# Side-chain swaps in a minibinder against a DinB family protein

The target was a DinB family protein from Bacillales.

Target sequence: MTLGELALHVAGWNDVFVSMVKTEELTPPDFPEYKTMGDVRETVKAFTEKTKAAYELLTDAELEDENNSLHPKLQGPKKRYLTAMYDHEIHHKGQLFVYARMAGVKEVPFFR

Starting binder: NNESYENRQLRIKMIIRQYQLLAIFLFALTMILRAQGADEDEIRETEDDLEETLRKLEEAKAQQ

Predicted complex (target, then binder):
Amino acid sequence: MTLGELALHVAGWNDVFVSMVKTEELTPPDFPEYKTMGDVRETVKAFTEKTKAAYELLTDAELEDENNSLHPKLQGPKKRYLTAMYDHEIHHKGQLFVYARMAGVKEVPFFR
Amino acid sequence: NNESYENRQLRIKMIIRQYQLLAIFLFALTMILRAQGADEDEIRETEDDLEETLRKLEEAKAQQ
């Protein structure tokens, strides 16, 4: 998986998981076609802002509602979808970190 | 209200992680573009995006 594919994968699935709090639908993310890393950068930025706005709109009532998932790891209140996404992200955060270290990043400031 | 506080902290935590992931990506991309000798304007745009992302990250952390 290339860096661009990884970034799109992470951003797109984060949006799906936050959307499940309101929809209960697991629909694979829809990625636009891209030719350049500039296209990837803009797409990932757009997903990031969309997902942030979605987090800010979630109410306590929505987060505490019981979900209807049949998957044991996702069952519980709908906020479980956010913590499940967090667990999924640990792997991808590690992959992104490897890319940064391979490219020569000495220190990653967002961990500080 | 503990429930409201916990949900507020969860939202902030998720926003922080979202900007952290974007920042990691932009760091890696900047370094790759430099190693490949990419156009200076493309590198500058990526660095500008990274700077903005780091500002948003610090803003989110301040709300914890």

All structures and binding outcomes here are computer predictions; none was measured in the laboratory.

## E3K+E45K

Binder Glu3, in the N-terminal loop, lay near the like-charged target Glu64, while Glu45, on the second helix, formed a salt bridge with target Arg41. The variant was predicted to bind better and became the parent sequence.

Lys3 only grazed Glu64, and the new Lys45 rested against Arg41, close to the target's own Lys45. Relief of repulsion at position 3 may have helped, but the swaps were not tested separately.

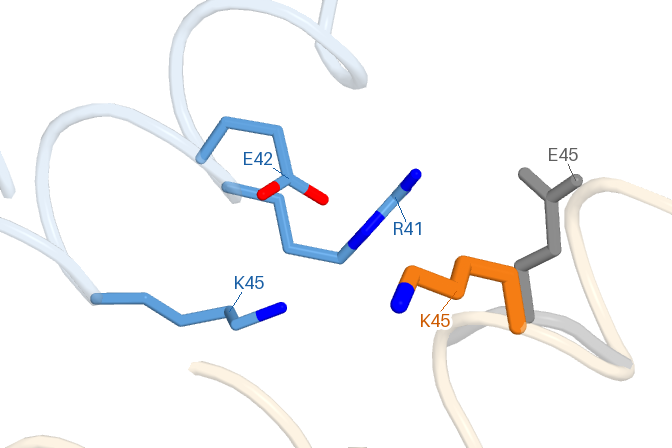
E45K beside target Arg41, Glu42 and Lys45, with the old side chain gray, the new one orange and target residues blue. In every panel, a dashed line is a polar contact in that particular model; the text counts only contacts that most of the models share.

## N7Q+E42Y+L54A

On the binder's first helix, Asn7 hydrogen-bonded to target Glu64 and Lys79. On the second, Glu42 paired with target Arg41 and Leu54 touched target Phe111. This combination was a poorer predicted binder and was dropped.

Gln7 kept the bond to Glu64 but lost the one to Lys79. Tyr42 lay against target Met37 and Gly38, and Ala54 met target Phe110. The lost polar pairings or the smaller side chain at 54 could have been responsible.

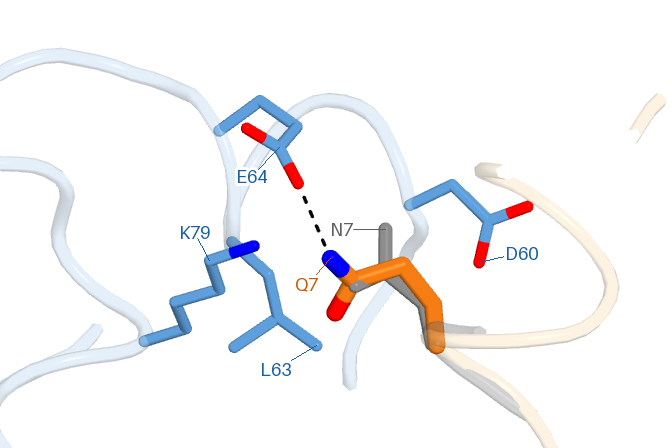
N7Q with target Asp60, Leu63, Glu64 and Lys79.

## R17Q

Binder Arg17, on the first helix, leaned on target Tyr86 and formed a salt bridge with target Glu89. The swap was computed to be favorable and joined the parent sequence.

Gln17 hydrogen-bonded to Glu89, to the Tyr86 backbone and to target Lys93. In the starting design, arginine had brought its positive charge close to that lysine. A neutral amide, which both donates and accepts hydrogen bonds, probably suited these oppositely charged neighbors better.

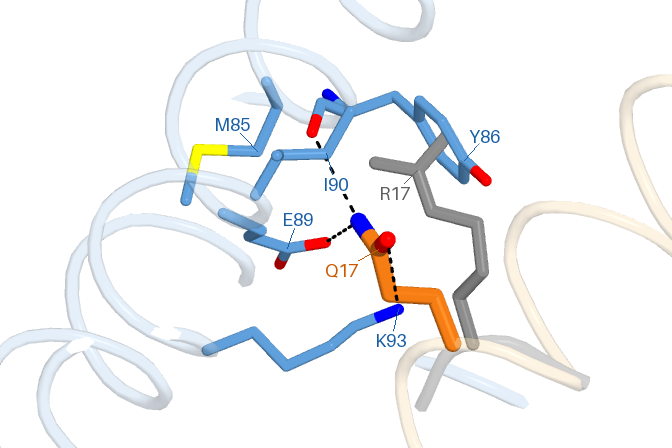
R17Q among target Tyr86, Glu89, Ile90 and Lys93.

## Q20S

One helical turn along, binder Gln20 hydrogen-bonded to target Lys93 and touched target Phe111. Predicted binding was essentially unchanged, so glutamine stayed.

Ser20 preserved both contacts and also bonded to the Phe111 backbone, although binder Gln17 lost its bond to target Glu89. A short polar side chain apparently sufficed here.

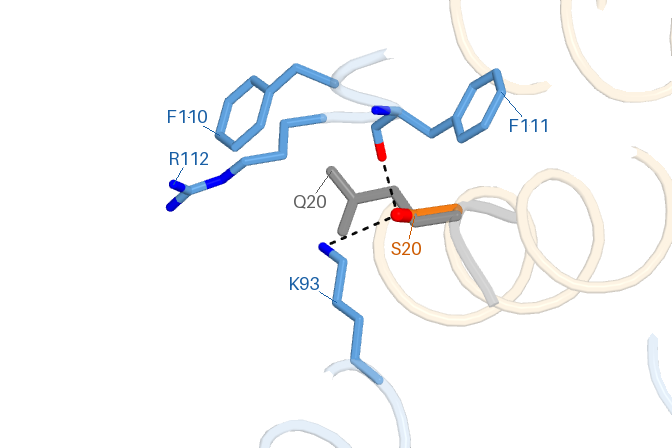
Q20S near target Lys93, Phe110, Phe111 and Arg112.

## R34K+T53A

Neither binder Arg34, on the first helix, nor Thr53, on the second, had a lasting contact with the target. The pair was computed to be neutral and was not kept.

The replacements also stayed clear of the target, which likely explains the indifference. Binder Lys56 lost its salt bridge to target Glu49 without evident cost.

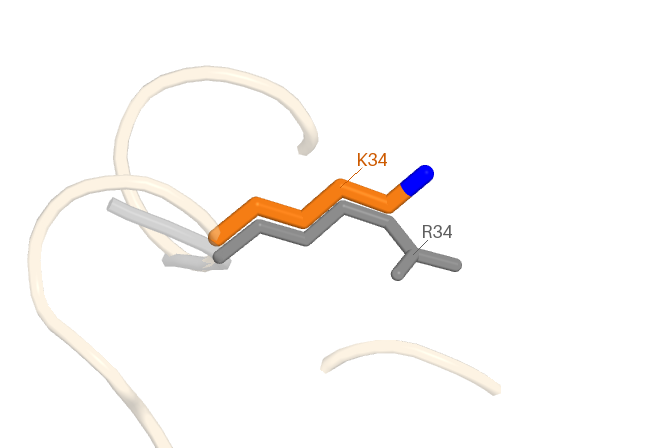
R34K, with no target residue near enough to draw.

## Q17H+F25H+T46V

Binder Gln17 bonded to target Tyr86, Glu89 and Lys93, and Thr46 to target Arg41. Binder Phe25 sat in a largely hydrophobic patch formed by target Leu3, Ala7, Met37, Val40, Arg41 and Val44. The variant was predicted to bind worse and was set aside.

His17 and Val46 made none of the former hydrogen bonds, and His25 no longer reached Met37, Val40 or Arg41. A smaller, more polar ring plausibly filled that patch less well, though any of the swaps could have contributed.

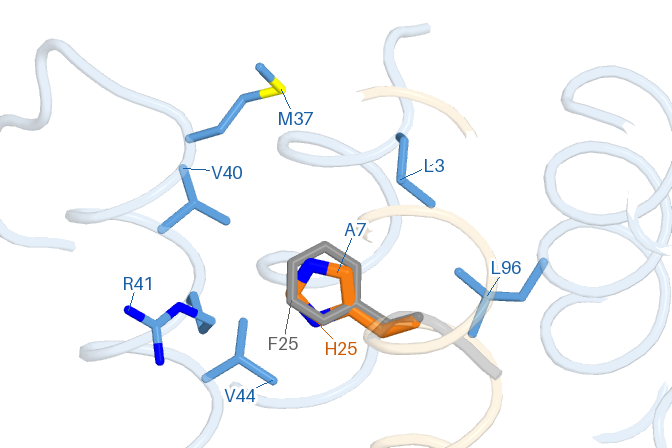
F25H with target Leu3, Ala7, Met37, Val40, Arg41 and Val44.

## Y19A+L21H+K61D

Binder Tyr19 lay across target Thr48 and Lys52 and bonded to Glu49. Binder Leu21 touched target Glu89, Lys93 and Leu96, while Lys61, near the binder's C-terminus, bonded to the target Arg112 backbone. The result was a comparable predicted binder, and the parent sequence stood.

Ala19 and Asp61 lost their hold on the target, whereas His21 retained leucine's partners and added target Val10. Either the lost contacts mattered little or gains elsewhere offset them.

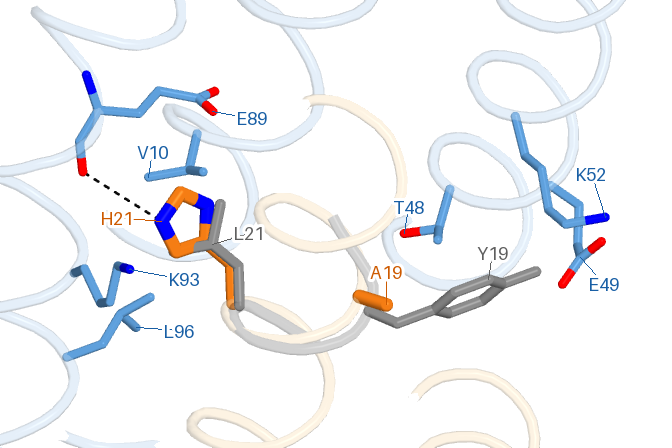
L21H and Y19A with target Val10, Thr48, Glu49, Lys52, Glu89, Lys93 and Leu96.

## E6K

Binder Glu6, early in the first helix, only brushed target Lys79. Reversing its charge made no appreciable difference to predicted binding, and glutamate was retained.

Lys6 had no persistent target partner. The position was probably too peripheral for its charge to matter.

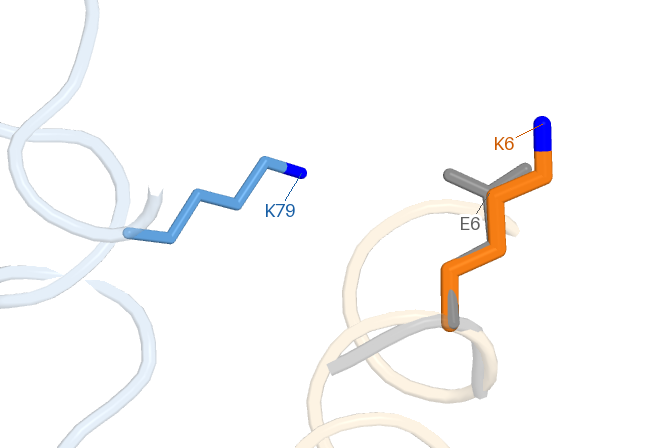
E6K near target Lys79.

## L21F+E40Q

Binder Leu21 rested on target Glu89, Lys93 and Leu96, while Glu40, on the second helix, made no regular target contact. The variant was predicted to bind about as well as the parent sequence and was not adopted.

Phe21 reached target Val10 and His92 while keeping Lys93 and Leu96, and Gln40 remained uninvolved. There seemed to be room for a ring at 21, but no clear reward.

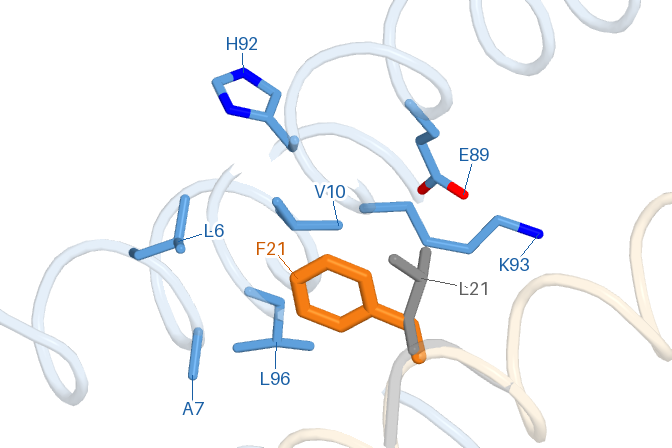
L21F among target Val10, Glu89, His92, Lys93 and Leu96.

## L21F+I24D+L57K

Beside binder Leu21 and its contacts with target Glu89, Lys93 and Leu96, Ile24 nestled against target Lys93, Leu96, Phe97 and Phe111. Binder Leu57, on the second helix, touched target Phe110. These swaps were computed to be unfavorable and were discarded.

Phe21 still made contact, but Asp24 scarcely reached the target, and Lys57 only skimmed target Arg112. Since L21F had been tolerated before, the likelier cause was placing charges at 24 and 57, where hydrophobic side chains had covered aromatic target residues.

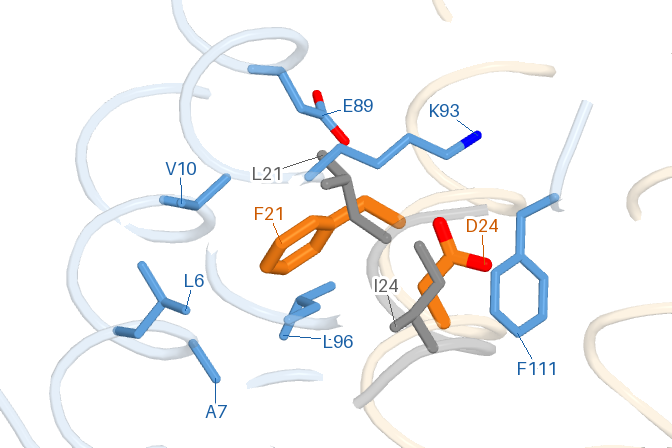
L21F and I24D with target Ala7, Val10, Glu89, Lys93, Leu96 and Phe111.

## Q17R+E42Y+K56E

Binder Gln17 linked target Tyr86, Glu89 and Lys93. Binder Glu42 and Lys56 formed salt bridges with target Arg41 and Glu49, respectively. The variant was a poorer predicted binder, leaving the parent sequence in place.

Arg17 regained its salt bridge to Glu89 but again sat near the positive Lys93. Tyr42 bonded to the target Gly38 backbone, and Glu56 lost contact. Undoing R17Q probably contributed, although E42Y had also appeared in an earlier unfavorable variant.

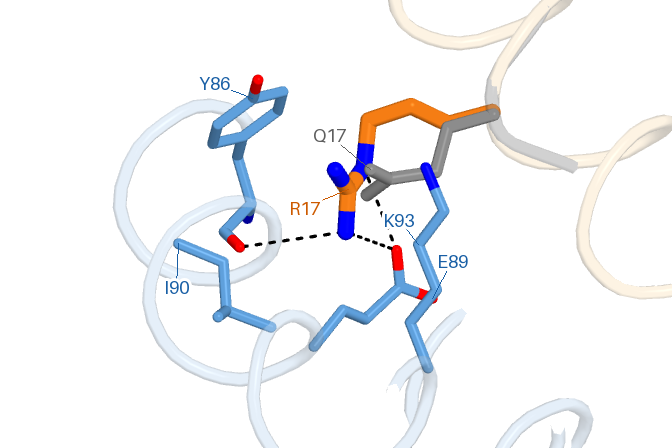
Q17R with target Tyr86, Glu89, Ile90 and Lys93.

## M14R+Q17L

Binder Met14 lay among target Tyr55, Leu82 and Tyr86, a turn away from Gln17 and its bonds to target Tyr86, Glu89 and Lys93. Predicted binding held roughly level, and neither swap was carried forward.

Arg14 kept Tyr55 and formed a salt bridge with Glu89, while Leu17 merely touched Glu89. The new bridge may have compensated for the lost contacts. Alternatively, lacking a positive charge at 17 may have mattered more than making hydrogen bonds there.

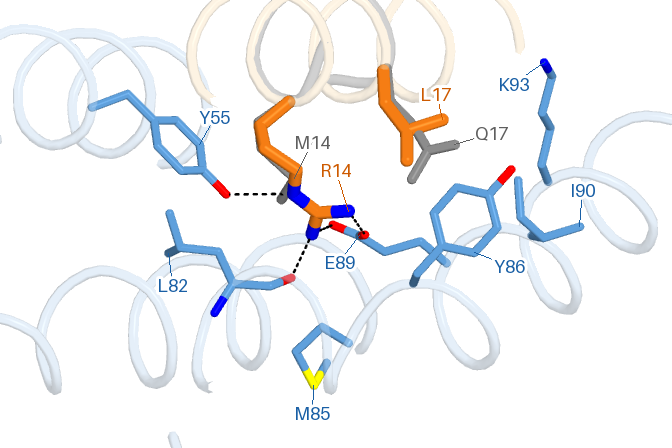
M14R and Q17L with target Tyr55, Leu82, Tyr86, Glu89 and Lys93.

## A28F+L29V+M31G

Late in the binder's first helix, Ala28 faced target Tyr99 and Ala100, Leu29 touched target Met37 and Arg41, and Met31 covered target Ala103 and Val105. The variant was predicted to bind worse and went no further.

Phe28 met target Leu3 and Ala100, Val29 kept only Met37, and Gly31 had almost no contact. Reduced hydrophobic coverage, crowding by the ring or glycine's tendency to loosen a helix could each explain the decline.

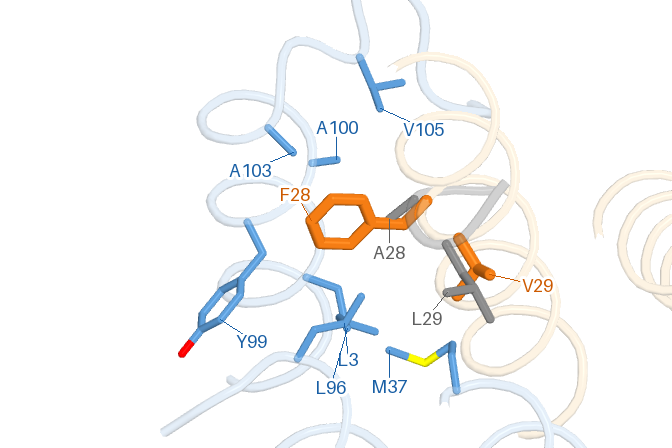
A28F and L29V with target Leu3, Met37, Tyr99, Ala100, Ala103 and Val105.

## Q18H+Q20S+K45E

Binder Gln18 bonded to target Asn14 and Glu89, Gln20 bonded to target Lys93, and binder Lys45 lay against target Arg41. Together the swaps were computed to be neutral, so the parent sequence was unchanged.

His18 bonded to target Tyr55 and Glu89, Ser20 bonded to the target Phe111 backbone, and Glu45 restored the salt bridge with Arg41. That glutamate could return without net cost hinted that E3K had mattered more in the first variant, though the accompanying swaps left this uncertain.

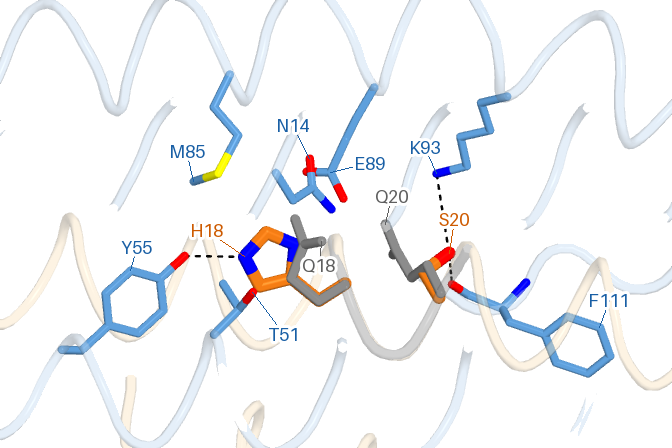
Q18H and Q20S with target Asn14, Tyr55, Glu89, Lys93 and Phe111.

## N7R+F25M

Binder Asn7 hydrogen-bonded to target Asp60, Glu64 and Lys79, while Phe25 filled the patch around target Leu3, Ala7, Met37, Val40, Arg41 and Val44. This variant was predicted to bind far worse and was rejected.

Arg7 made salt bridges with Asp60 and Glu64 but lost Lys79. Met25 shifted toward target Val10 and Leu96, leaving Leu3, Met37, Val40 and Arg41. Both positions had been changed in earlier unfavorable variants, suggesting that the short amide, the phenyl ring or both were hard to replace.

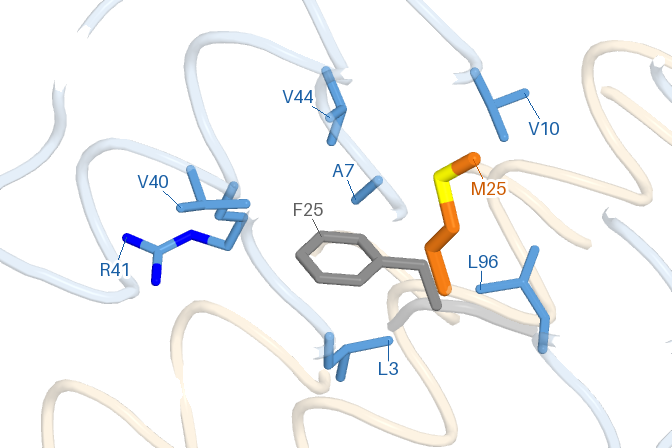
F25M with target Leu3, Ala7, Val10, Val40, Arg41, Val44 and Leu96.

## R11E+Q18D+E40Q

Binder Arg11 touched target Tyr55, bonded to the Leu58 backbone and formed a salt bridge with Asp60. Binder Gln18 bonded to target Asn14 and Glu89, while Glu40 had no stable partner. The variant was a better predicted binder and became the parent sequence.

Glu11 kept only Tyr55. Asp18 hydrogen-bonded to that tyrosine but sat near the like-charged Glu89, and Gln40 stayed out of contact. These changes alone did not explain the gain. However, binder Lys3 now bonded to the target backbone at Tyr55 and Leu58, so removing arginine may have opened that spot to it.

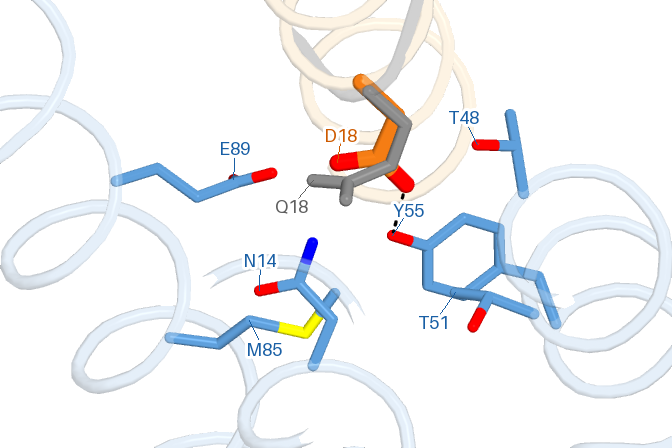
Q18D with target Asn14, Thr48, Thr51, Tyr55, Met85 and Glu89.

## Q20F+E42K+L50P

Binder Gln20 bonded to target Lys93 and touched Phe111. On the second helix, Glu42 only skirted target Gly38 and Arg41, and Leu50 had no sustained target contact. The combination was computed to be strongly unfavorable and was not kept.

The variant could not be placed reliably on the target, so its contacts were unknown. Proline may have disrupted the second helix, but a bulky ring at 20 or a positive charge near Arg41 could also have interfered.

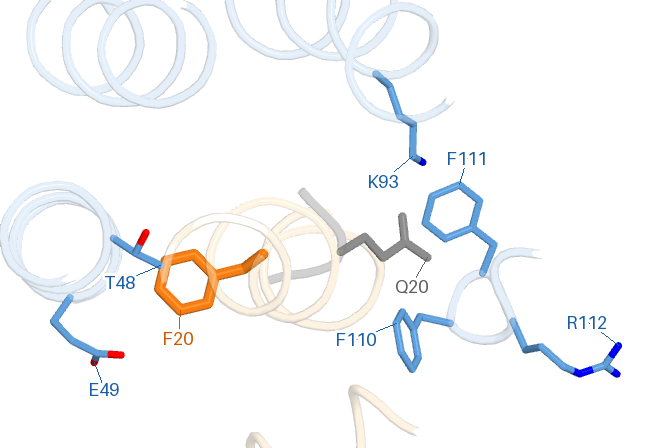
Q20F, with the variant overlaid on the earlier design's pose, near target Lys93, Phe110, Phe111 and Arg112.

## The final design

The best design carried E3K+R11E+R17Q+Q18D+E40Q+E45K. It was predicted to bind far better than the starting binder, and its interface was modelled with confidence.

Final sequence: NNKSYENRQLEIKMIIQDYQLLAIFLFALTMILRAQGADQDEIRKTEDDLEETLRKLEEAKAQQ

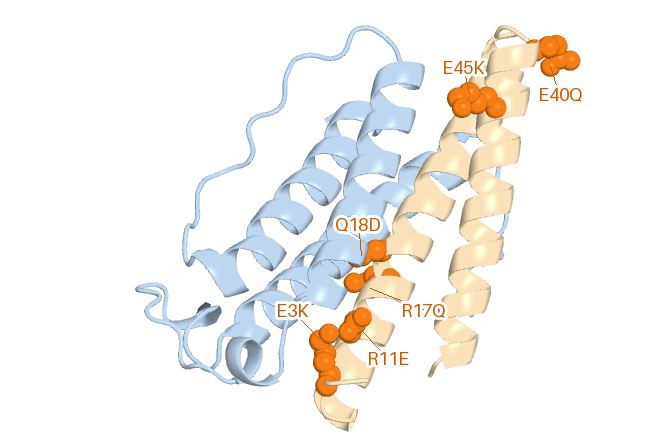
The final complex, with the target pale blue, the binder pale orange and the side chains that differ from the start as orange spheres.

## What the predictions favor

The binder's first helix carried most of the modelled interface. The predictions favored phenylalanine at binder position 25, against target Leu3, Ala7, Met37 and Val40, and a hydrophobic side chain at 24, against target Leu96, Phe97 and Phe111. They also favored keeping binder Ala28, Leu29 and Met31. These preferences all came from combined swaps and remain inferences.

Where the target mixed positive and negative charges, neutral amides fared well: binder Asn7 among target Asp60, Glu64 and Lys79, and Gln17 by target Glu89 and Lys93. Only R17Q improved predicted binding as a lone swap. Binder Lys3, reaching the target backbone around Tyr55 to Leu58, was favored in company with Glu11 and Asp18 against Tyr55. Position 20 accepted glutamine or serine, position 21 accepted leucine, histidine or phenylalanine, and positions 6, 34 and 53 tolerated the swaps tried.

The predictions argued against arginine at 17 and, less directly, against lengthening Asn7, replacing Phe25, putting charges at 24 or 57, tyrosine at 42, and glycine or proline within the helices. A salt bridge was no guarantee of better predicted binding, since every improving variant gave one up.